The binder covers a patch of helices, strands and loops on a tyrosine-protein phosphatase from Lactobacillales, where charged side chains lie among hydrophobic ones and exposed backbone groups.

Target sequence: MIDLHCHILPNIDDGPDSVAAAVAMAKKAVNQGIQHVLCTPHYNDKYHNKKNEIISAVDELQFILDDKKIPLKLYEGQEVRIFRELEEAIARDEILFADVTDRYLLVEFPSDEIPIYAERLMYDLRVKEIVPIIVHPERNRGFQKDTEAIYSFLSMGCLAQLTAPSLIGRFGKEVQKLSHHFVANHIVQMIASDAHGINKRNFYLKEAYQYVARHFGHDLVHDMKEVSRSIINGDEVSFTPYK

Starting minibinder, 71 residues: MKSFREIAEEKYEKLLKKYEELLAKGDDSPETLSELEYLLRKMEGAAHLIEIYKKEEAGEDPDDDDREWIR

The binder's helix 2 runs from the target helix bearing K51 to D59, past strand residue E76, to the target loops around V100 and D235. Helix 1 lies beside target T101, and the binder's tail reaches target H36, Y75 and N233. All structures here are computer models, and every effect on binding is predicted from them, not measured. Each design is compared with the template, the best design so far.

Problem: Is the G45Q, I70K design predicted to lose affinity for the target?

Solution: Yes, predicted affinity falls steeply, and the template stays. Binder G45, in helix 2, grazes target V100 and T101, while I70 in the tail rests against target H36 and R229. The mutant cannot be placed reliably. Glutamine may crowd a tight spot, and lysine may repel R229, but their effects cannot be separated.

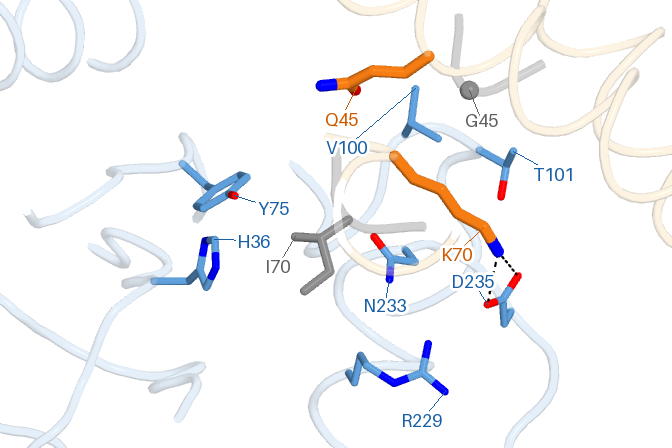
G45Q and I70K near target H36, V100, T101 and R229, with old side chains gray, new ones orange and target residues blue. Only one of the repeated predictions is pictured each time, with dashes for its possible hydrogen bonds; only those that persist from model to model count as bonds in the text.

Problem: Do R41E and L49F weaken or strengthen modelled binding?

Solution: They greatly weaken it in the model, and neither is kept. In helix 2, binder R41 forms a salt bridge with target E76, and L49 leans on target T101. No dependable pose emerges for the mutant. Glutamate would put like charges together, and phenylalanine may be too bulky.

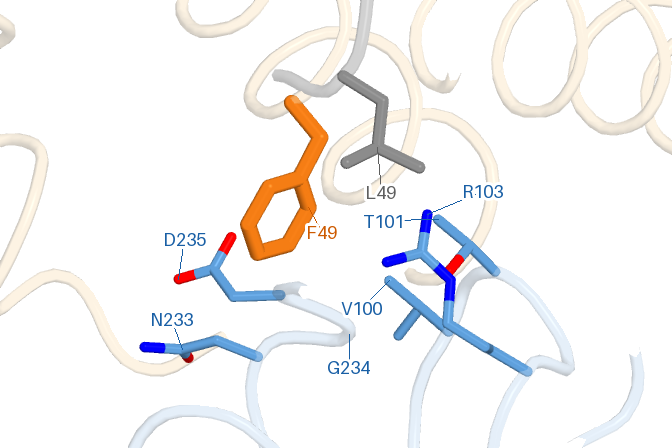
L49F beside target T101, R103 and G234.

Problem: Do E35D and K42M give better predicted affinity than the template has?

Solution: No, far poorer predicted affinity, so both are dropped. In helix 2, binder E35 only brushes target N52, whereas K42 lies against target V100, hydrogen-bonds to its backbone and pairs with D102. The new contacts are uncertain, but methionine lacks the charged amine behind both polar interactions.

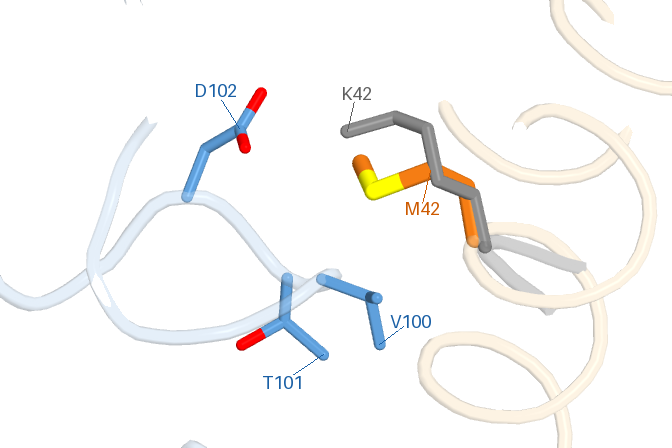
K42M, overlaid on the template's pose, with target V100, T101 and D102.

Problem: Is the Y38K, R71Y design expected to lose affinity?

Solution: Yes, the expected loss is large, and the template stands. Binder Y38, in helix 2, nestles among target K51, I55, E76 and L96. The binder's terminal R71 contacts target Y75 and V100, pairs with E76 and hydrogen-bonds to the backbones of A98 and I232. The mutant has no trustworthy pose. Lysine probably cannot replace the broad ring, nor tyrosine the several hydrogen-bond donors of arginine.

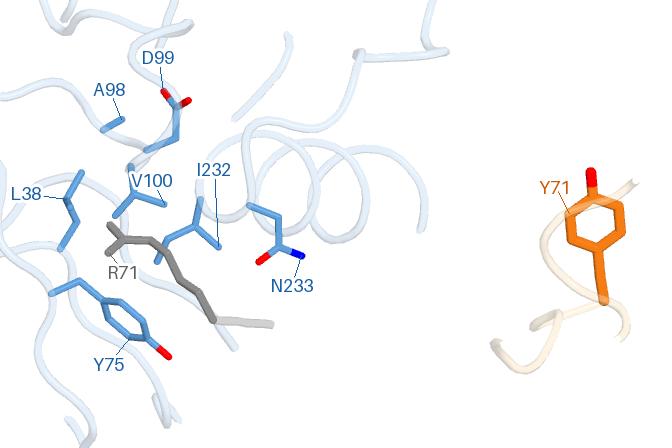
R71Y, overlaid on the template's pose, with target Y75, A98, V100 and I232.

Problem: Does E35T weaken or strengthen predicted binding?

Solution: It strengthens predicted binding, and this design becomes the template. Threonine, like the glutamate before it, only skims target N52 from helix 2, and binder R71 loses its salt bridge to target E76. These contacts do not explain the gain. Removing a negative charge may help on a face that carries several acidic residues.

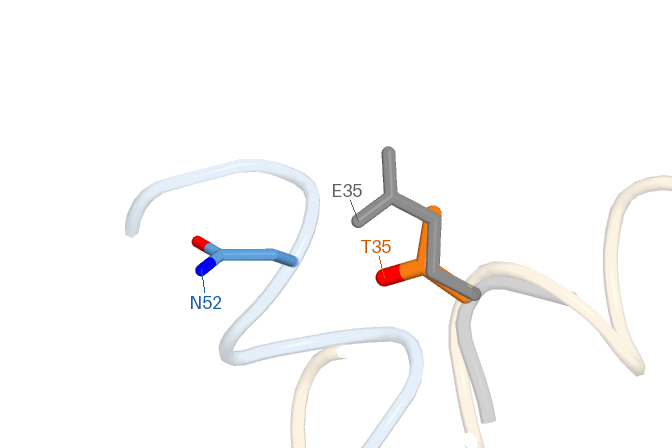
E35T beside target N52.

Problem: Do A8Y and K11Q give better computed affinity than the template has?

Solution: Yes, computed affinity is better, and both helix 1 mutations carry forward. Binder A8 hardly reaches target T101, while Y8 lies against it and hydrogen-bonds to target R103. Binder Q11 gives up the lysine's contact with T101. Elsewhere, binder K42 and H48 gain hydrogen bonds to target V100 and D235, while binder F4, K18 and L49 each lose a contact. Tyrosine's reach is a plausible cause, though it is not tested alone.

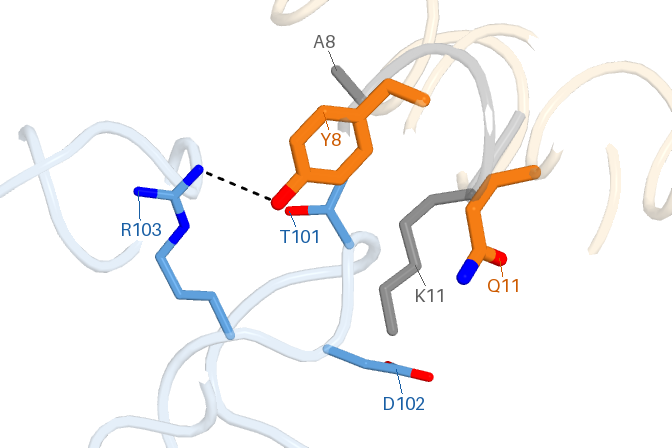
A8Y and K11Q near target T101, D102 and R103.

Problem: Does the R41Y, K42Q design lose affinity in the model?

Solution: Yes, much of the modelled affinity is lost, and the template is unchanged. Binder R41 now bridges to both target D59 and E76, and its neighbor K42 to target D102. The mutant's position is unresolved, but two neutral side chains cannot make these salt bridges, which probably accounts for the drop.

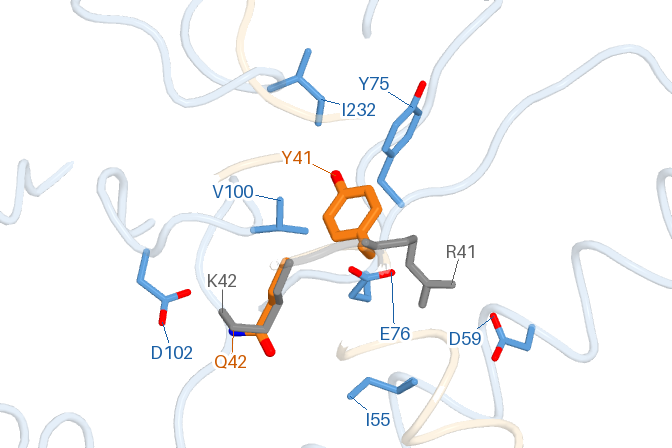
R41Y and K42Q, overlaid on the template's pose, with target D59, E76, V100 and D102.

Problem: Are D66K and R71T predicted to weaken or strengthen binding?

Solution: They weaken predicted binding sharply and are set aside. Binder D66, in helix 3, hydrogen-bonds through its backbone to target R229, and binder R71 fits against target Y75, V100 and I232. The model finds no convincing placement for the mutant. Threonine is probably too short for arginine's site, and lysine may be unwelcome near the positive R229.

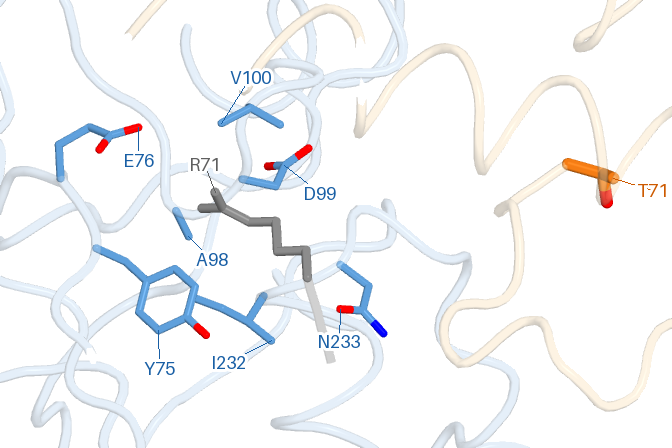
R71T, overlaid on the template's pose, with target Y75, V100 and I232.

Problem: Does I70M give better expected affinity than the template has?

Solution: No, expected affinity is far poorer, so isoleucine stays. Binder I70 sits against target I2, H36 and R229, and methionine's contacts cannot be assigned. Since both are hydrophobic, shape seems to matter: a compact, branched side chain may seat the tail better than a long, flexible one such as methionine or the earlier lysine.

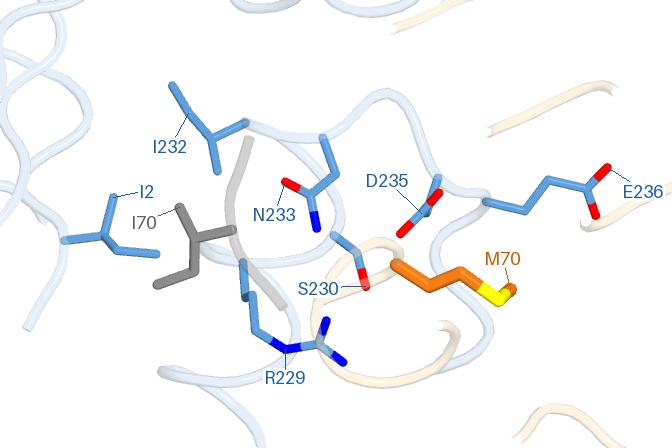
I70M, overlaid on the template's pose, with target I2, R229 and N233.

Problem: Is the K42R, R71K design predicted to lose affinity?

Solution: Yes, a large loss is predicted, and the template holds. Binder K42 links target V100 and D102, while binder R71 bonds to the backbones of target A98 and I232. The swap preserves both charges yet yields no reliable pose. This suggests that length and hydrogen-bond geometry matter at one or both positions.

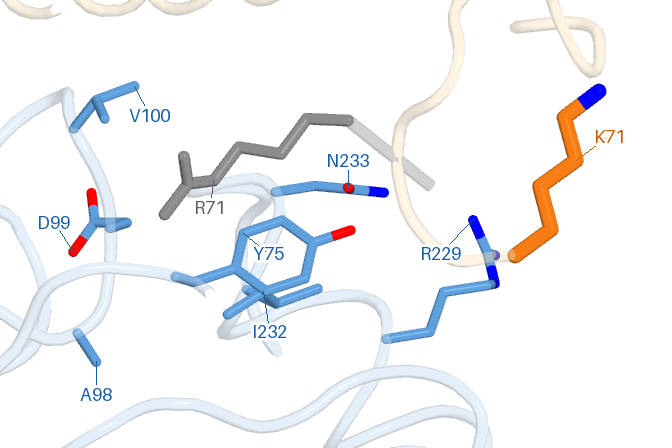
R71K, overlaid on the template's pose, with target Y75, A98 and I232.

Problem: Does R41W weaken or strengthen computed binding?

Solution: It weakens computed binding severely and is not kept. Binder R41 pairs with target D59 and E76, and the tryptophan design cannot be positioned with confidence. This mutation isolates position 41, where a bulky, neutral ring seems a poor partner for two carboxylates. Loss of the positive charge also fits the glutamate and tyrosine designs.

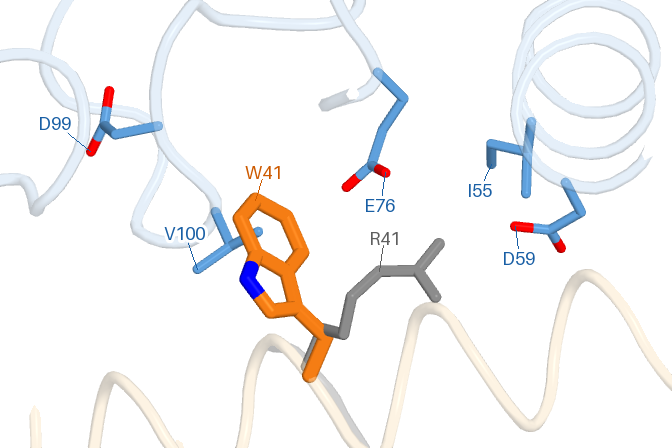
R41W, overlaid on the template's pose, with target I55, D59 and E76.

Problem: Do Q11K and T35Q give better predicted affinity than the template has?

Solution: Yes, better predicted affinity, making this the new template. Binder Q35 settles against target N52, which threonine only grazed. The restored K11 lightly touches target T101, where glutamine had no lasting contact. A longer, still neutral side chain at 35 may fit better, but either mutation could contribute.

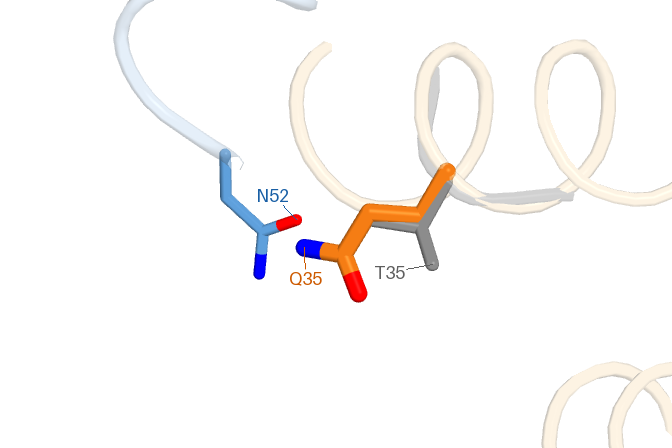
T35Q beside target N52.

Problem: Is the K42M design expected to lose affinity?

Solution: Yes, expected affinity drops greatly, and lysine stays. Binder M42 still rests on target V100 but loses the hydrogen bond to its backbone and the salt bridge to target D102. Helix 1 gains a few contacts, while binder H48 lets go of target D235 and binder Y38 of target K51. Hydrophobic contact alone appears insufficient here, pointing to the value of lysine's amine.

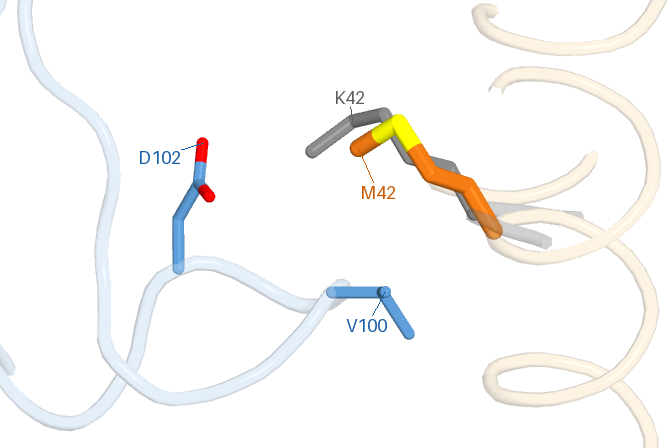
K42M beside target V100 and D102.

Problem: Does H48T weaken or strengthen modelled binding?

Solution: Modelled binding is much weaker, and the template remains. Binder H48, in helix 2, both touches and hydrogen-bonds to target D235, whereas threonine makes no stable contact, probably because it is too short. Some contacts appear elsewhere, but binder R41, Y53 and R67 lose their links to target D59, E236 and R229, respectively.

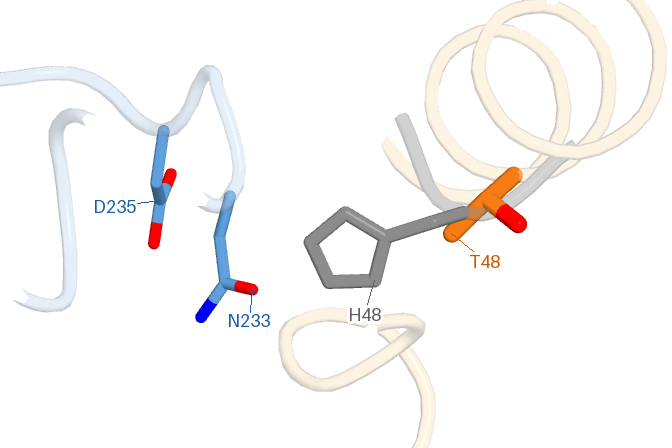
H48T near target N233 and D235.

Problem: Do R41F and K42S give better computed affinity than the template has?

Solution: No, computed affinity is far poorer, and neither is adopted. Binder R41 and K42 supply salt bridges to target D59, E76 and D102. The mutant's pose is uncertain, but neither phenylalanine nor serine carries a charge, so losing those pairings is again the likely cause.

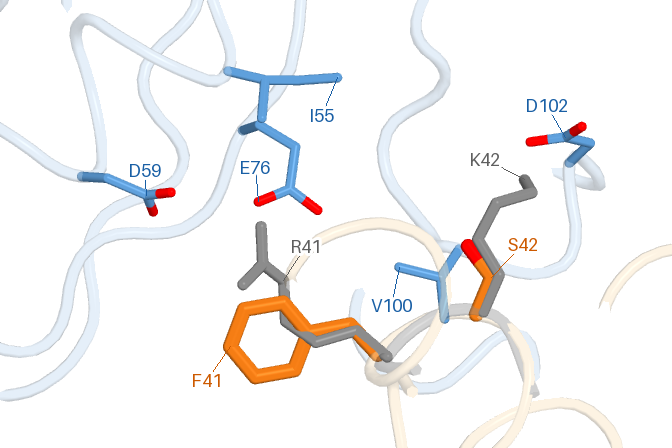
R41F and K42S, overlaid on the template's pose, with target D59, E76, V100 and D102.

The best design overall comes from Q11K and T35Q. It differs from the start only by A8Y and E35Q, is predicted to bind far better, and has a confidently modelled interface.

Final sequence: MKSFREIYEEKYEKLLKKYEELLAKGDDSPETLSQLEYLLRKMEGAAHLIEIYKKEEAGEDPDDDDREWIR

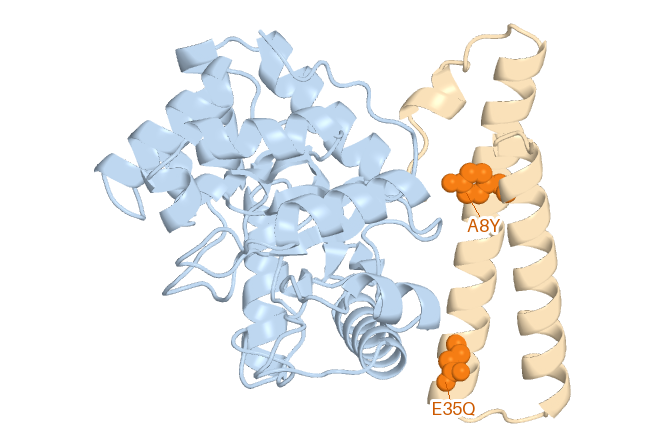
The final complex, with the target pale blue, the binder pale orange and the side chains that differ from the start as orange spheres.

The predictions favor a binder whose helix 2 meets the target's acidic residues: arginine at 41 for D59 and E76, lysine at 42 for D102 and the V100 backbone, and histidine at 48 for D235. In the tail, they favor branched isoleucine at 70 against target I2, H36 and R229. Single mutations support all four choices. Binder Y38, with its broad ring, and R71, with its bonds to target backbone, also appear to carry the interface, though they are only changed alongside other residues.

Room for predicted improvement lies where contact starts out light, with a neutral polar side chain at binder position 35 beside target N52, and probably tyrosine at 8 reaching target R103. Binder position 11 seems tolerant of lysine or glutamine. The predictions argue against removing the positive charge at 41 or 42, shortening 48 and possibly enlarging the glycine at 45. They also warn against assuming that similar side chains are interchangeable, whether methionine for isoleucine at 70 or lysine and arginine exchanged between 42 and 71.